# Nanobody replacements against a cassava pentacotripeptide-repeat protein

The nanobody covered a mostly helical surface, with an aromatic and aliphatic center bordered by lysines and acidic side chains. The target was the pentacotripeptide-repeat region of a PRORP domain-containing protein from Manihot esculenta. All structures and binding effects were computed by a model rather than measured.

Target: MEESQLKPDLVTYSILINGMCKAGKINDAKELFSSLFENGLQPDVYVYSTIMKGLCQQGLMDEAYKVFKDMEKVGCLPNNCCYNIIIQGFLKHEDLPKASELIIEMVDKGFSADAATTELVVHLSLNNDLILRLLKVLARI

Starting nanobody: QVQLQESGGGLVQAGGSLRLSCAASGNFFSFLRTGWYRQAPGKEREFVAAIGYLDVIKYADSVKGRFTISRDNAKNTVYLQMNSLKPEDTAVYYCASRSGRYWGQGTQVTVSS

Numbering runs sequentially along each chain, not by an antibody scheme. Each trial modified, and was compared with, the best design so far, called the reference.

## 1. F28L + F31Y

F28L + F31Y weakened the modelled interaction. In the binder's CDR1, Phe28 had rested against target Gln42 and Val74, and Phe31 against Phe37, Tyr48, Asp70 and Val74. The variant had no reliable pose, so the cost of shrinking one side chain could not be separated from that of adding a hydroxyl to the other.

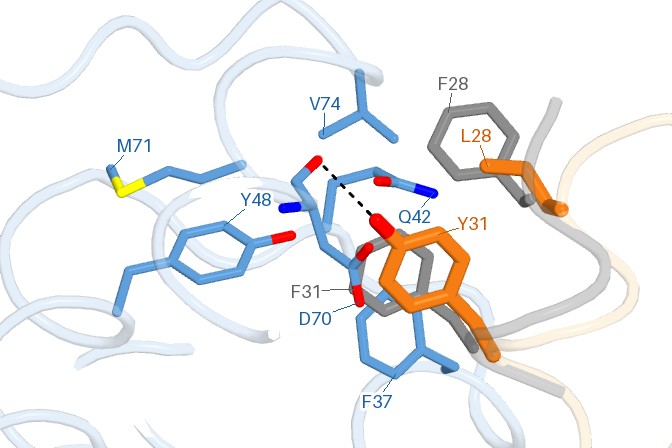
F28L + F31Y near target Phe37, Tyr48 and Val74, with old side chains gray, new ones orange and target residues blue. Dashes in these pictures mark polar contacts in a single prediction; the text follows the consensus of the predictions, so the two can differ.

## 2. Y53L

Y53L ranked worse. Tyr53, in CDR2, had lain against target Phe33 and Val67 and hydrogen-bonded to Asp70. With leucine, the model could not place the binder confidently, suggesting that hydrophobicity alone did not substitute for a flat ring.

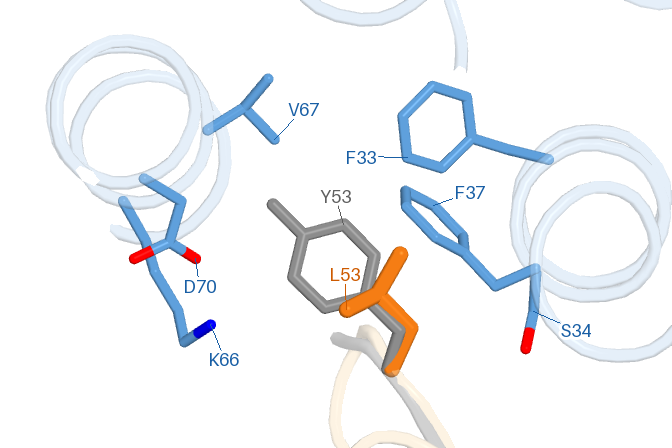
Y53L laid onto the reference pose, near target Phe33, Val67 and Asp70.

## 3. F28A + Y53R

Predicted binding was weaker with F28A + Y53R. Alanine removed the ring that had met target Gln42 and Val74. Arginine could in principle pair with target Asp70, but it brought charge to a position beside hydrophobic Phe33 and Val67. No dependable pose emerged, and either replacement could have been responsible.

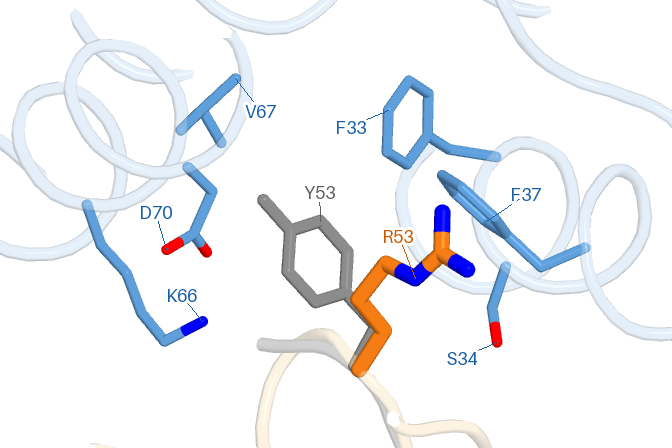
Y53R laid onto the reference pose, near target Phe33, Val67 and Asp70.

## 4. Y53N

The predicted effect of Y53N was negative, and the pose became uncertain. Asparagine can form hydrogen bonds, but it was probably too short and polar to cover target Phe33 and Val67 as tyrosine had.

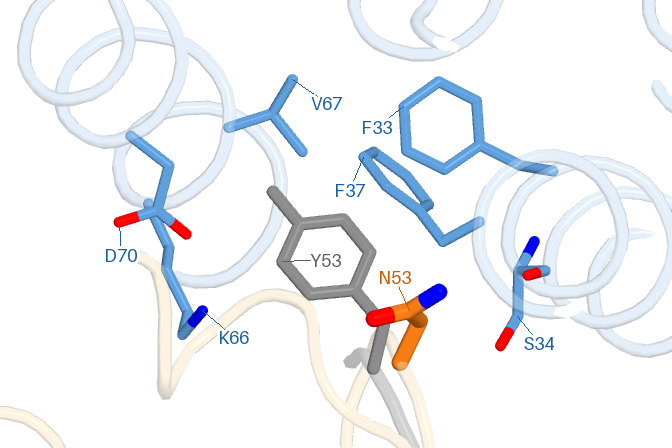
Y53N laid onto the reference pose, near target Phe33, Val67 and Asp70.

## 5. Y53S

Y53S was computed to be unfavorable, again without a trustworthy pose. Serine retained a hydroxyl but not the ring that had carried it to target Asp70, and presumably left Phe33 and Val67 uncovered.

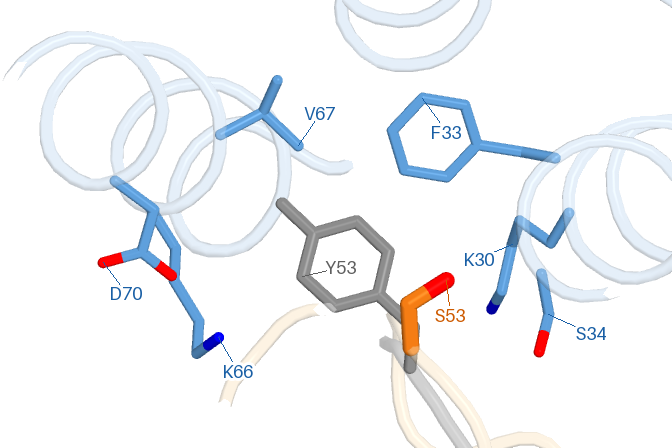
Y53S among target Phe33, Val67 and Asp70.

## 6. L32S

L32S ranked about level with the reference and was not kept. Leucine had touched target Phe37, whereas serine made no consistent contact. Binder Tyr53 gained a backbone hydrogen bond to target Ser34, while binder Ser99 lost one to Glu38. The leucine contact appeared dispensable.

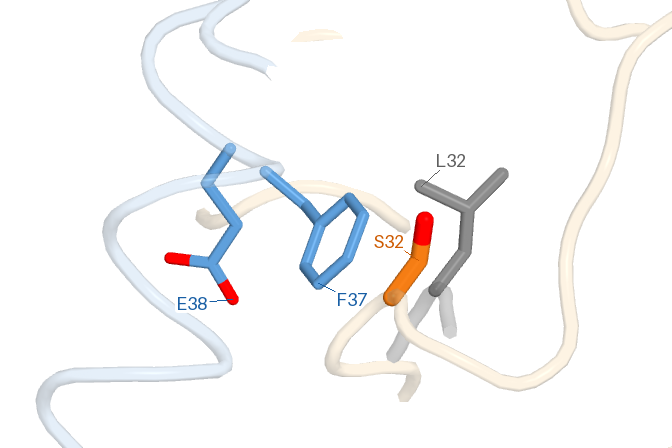
L32S beside target Phe37 and Glu38.

## 7. Y53N + L54H

With Y53N + L54H, the modelled interaction got weaker and the binder's placement was unresolved. Besides the Tyr53 ring, this pair removed Leu54, which had leaned on target Lys30 and Val67. Y53N had already ranked worse alone, so histidine's effect remained unknown.

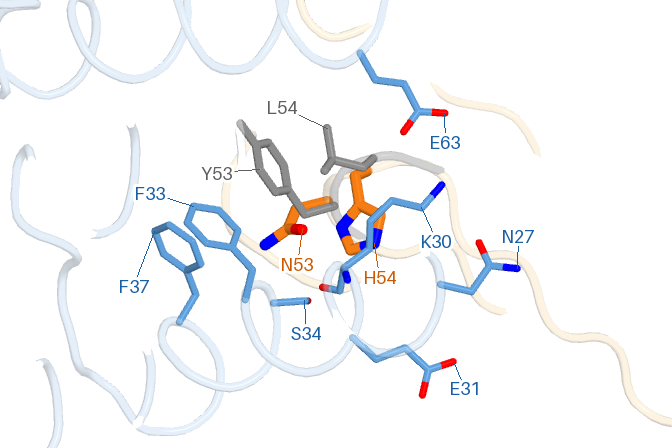
Y53N + L54H laid onto the reference pose, near target Lys30, Glu31 and Phe33.

## 8. L32E + V56L

L32E + V56L made predicted binding far stronger and became the reference. Valine at binder position 56 had met only target Glu31, while the longer leucine also reached Asn27 and Lys30. Position 32 exchanged its contact with target Phe37 for one with Glu38, an unlikely source of attraction between like charges.

Binder Arg33 gained a salt bridge to target Glu31, contact with Ser34 and a hydrogen bond to Ser35, while binder Ser99 lost its hydrogen bonding to Glu38. Wider coverage and the new charge pair plausibly helped, but neither replacement was tested alone.

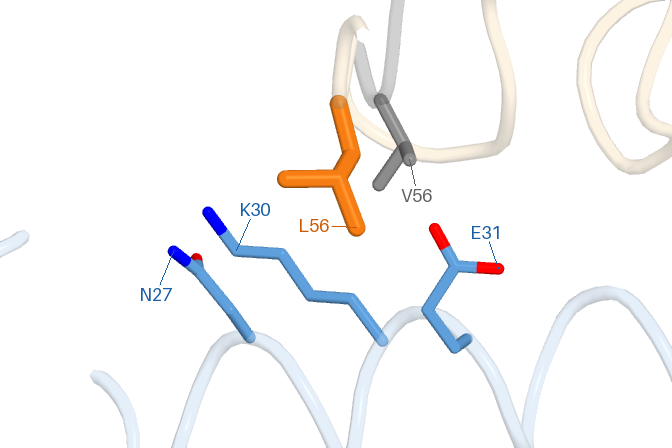
V56L beside target Asn27, Lys30 and Glu31.

## 9. S99K

S99K left predicted binding essentially unchanged and was not adopted. Ser99, in CDR3, had only grazed target Glu38. Despite its complementary charge, lysine found no lasting contact.

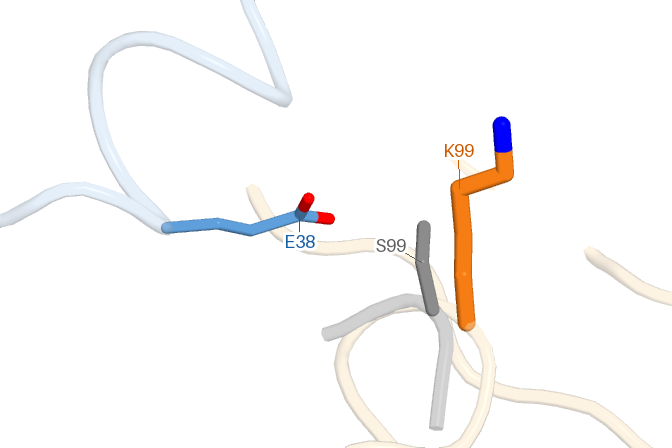
S99K near target Glu38.

## 10. S30W + G52S

S30W + G52S ranked worse. Tryptophan reached target Asp70 from a previously unengaged position, and Ser52 brushed Glu31 as well as Ser34, which glycine had grazed. Binder Ser99 regained a hydrogen bond to Glu38. However, binder Phe28 lost target Phe37 and Gln42, and binder Phe31 lost Phe33. Added bulk at either site may have unseated CDR1.

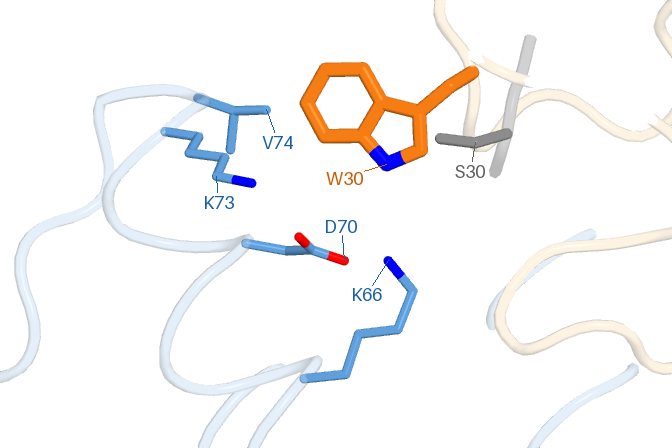
S30W near target Lys66, Asp70, Lys73 and Val74.

## 11. S99D

S99D was computed to be strongly unfavorable, leaving no credible pose. It replaced a neutral side chain close to target Glu38 with an acidic one. Since lysine had been tolerated, charge repulsion was the likeliest explanation.

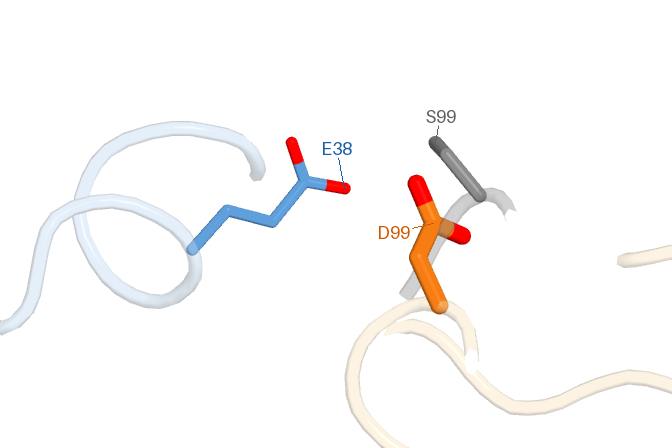
S99D near target Glu38.

## 12. F31R

The modelled interaction became much weaker with F31R. Arginine still touched target Phe37, Asp70 and Val74, but lacked the contact with Phe33 and the backbone hydrogen bond to Ser34. Binder Phe28 also lost target Phe37 and Gln42, and binder Glu32 lost Glu38, although Ser99 gained a hydrogen bond there. The largely nonpolar site apparently accommodated a charge poorly.

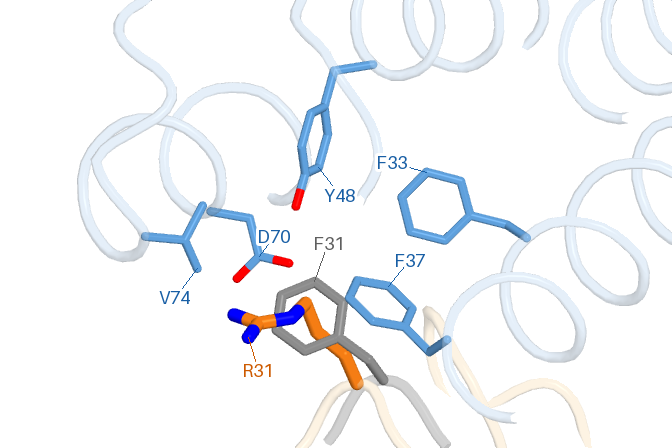
F31R among target Phe33, Phe37, Asp70 and Val74.

## 13. S30R + F31L

S30R + F31L had a positive predicted effect and became the reference. Where serine had made no stable contact, Arg30 lay against target Asp70 and Val74 and formed a salt bridge with Asp70, despite nearby Lys66 and Lys73. Leu31 kept target Phe33, Phe37 and Val74 and added Tyr48, giving up Asp70 and the backbone bond to Ser34.

Binder Glu32 moved from target Glu38 to Phe37, Arg98 also met Phe37, and Ser99 hydrogen-bonded to Glu38. Binder Arg33 lost hydrogen bonds to Ser35 and Glu38. Pairing charge with charge and leucine with the nonpolar center may explain the gain, though the two contributions were not separated.

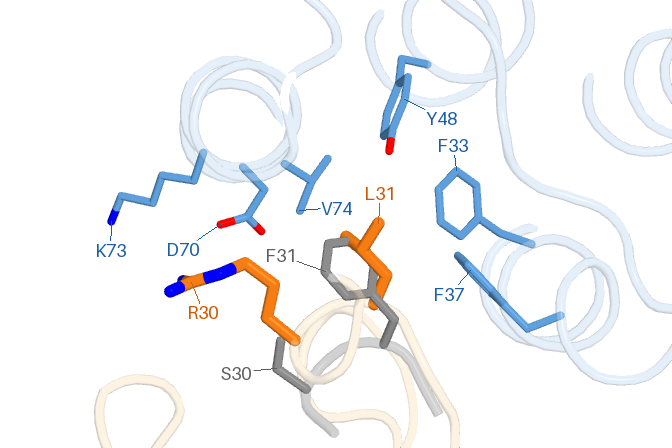
S30R + F31L near target Phe33, Phe37, Tyr48, Asp70 and Val74.

## 14. N27I + L31R

N27I + L31R ranked far worse, with no well-defined pose. Isoleucine could not reproduce the hydrogen bond from binder Asn27 to the backbone of target Val74, and arginine again brought charge to the Phe33 and Phe37 patch. Given trial 12, arginine might have accounted for the loss by itself.

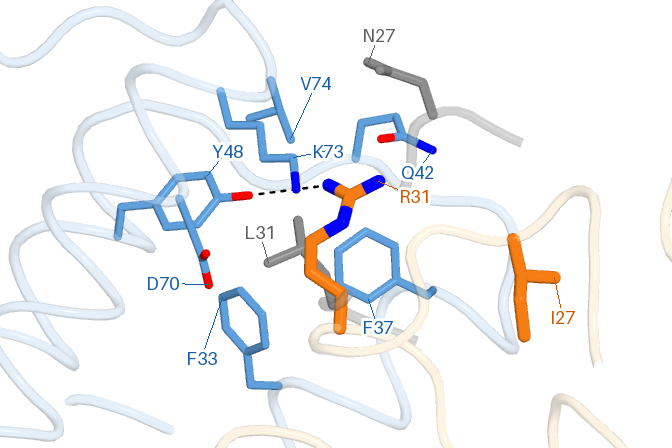
N27I + L31R near target Phe33, Phe37, Tyr48 and Val74.

## 15. Y53F

Predicted binding was stronger with Y53F, which became the reference. Phenylalanine kept target Phe33 and Val67 and the backbone hydrogen bond to Ser34. It gave up Asp70, hydrogen bond included, and reached Lys30 and Ile51. Binder Arg33 lost a hydrogen bond to the backbone of target Glu31.

Alongside the earlier replacements here, this suggested that the ring was what mattered. Without a hydroxyl it may have settled deeper into the hydrophobic surface, while binder Arg30 still paired with Asp70.

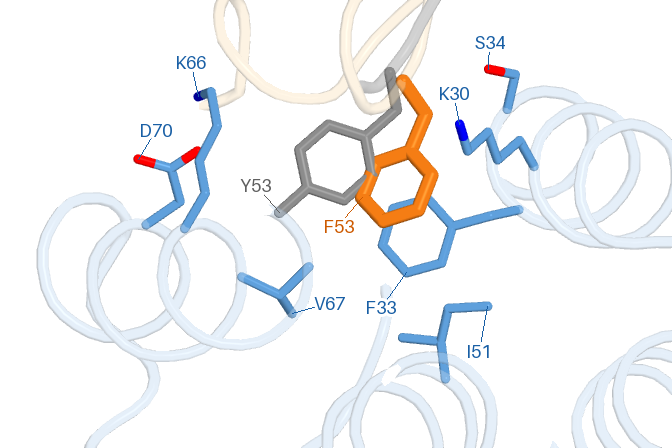
Y53F among target Lys30, Phe33, Ile51, Val67 and Asp70.

## 16. R30Y + F53Y

The predicted effect of R30Y + F53Y was strongly negative. Tyr30 touched target Asp70 and Lys73 but lost Val74 and the salt bridge. Tyr53 recovered its hydrogen bond to Asp70 while losing Lys30, Ile51 and the backbone bond to Ser34. Binder Asn27 lost its bond to Val74, and Phe28 lost Phe37 and Gln42. Reversing Y53F probably explained part of the drop, and, as in trial 10, an aromatic residue at position 30 coincided with lost CDR1 contacts.

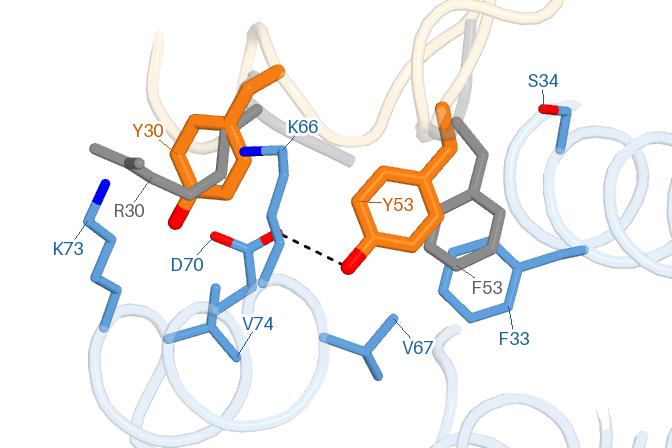
R30Y + F53Y near target Phe33, Val67, Asp70 and Lys73.

## The resulting design

The best design came from trial 15 and carried S30R + F31L + L32E + Y53F + V56L. It ranked far better than the start, with a confidently predicted interface.

Final nanobody: QVQLQESGGGLVQAGGSLRLSCAASGNFFRLERTGWYRQAPGKEREFVAAIGFLDLIKYADSVKGRFTISRDNAKNTVYLQMNSLKPEDTAVYYCASRSGRYWGQGTQVTVSS

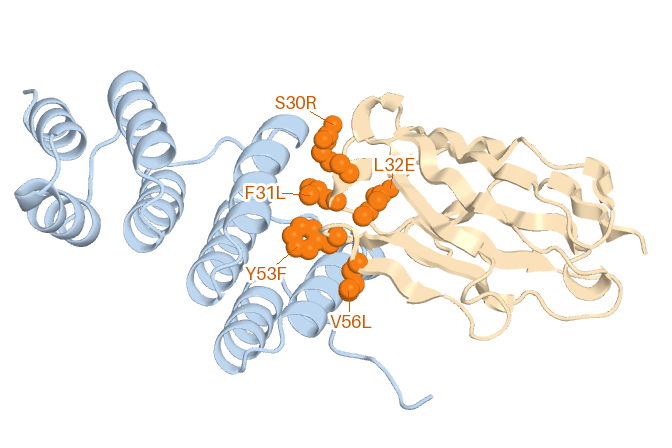
The final complex, with the target pale blue, the binder pale orange and side chains differing from the start as orange spheres.

## What the predictions favored on this target

The predictions favored nonpolar side chains over the target's center. Binder position 53 needed an aromatic ring against Phe33, Ile51 and Val67, preferably phenylalanine. Position 31 suited leucine or phenylalanine against Phe33, Phe37 and Val74. Binder Phe28, Leu54 and Leu56 extended the coverage, and Asn27 bonded to the target backbone, although none was tested alone.

At the border, the best design paired binder Arg30 with target Asp70, and binder Arg33 with Glu31 and Glu38. Position 32 appeared permissive, and position 99 accepted serine or lysine. The predictions argued against a nonaromatic residue at 53, arginine at 31, aspartate at 99 and, less certainly, bulky aromatics at 30.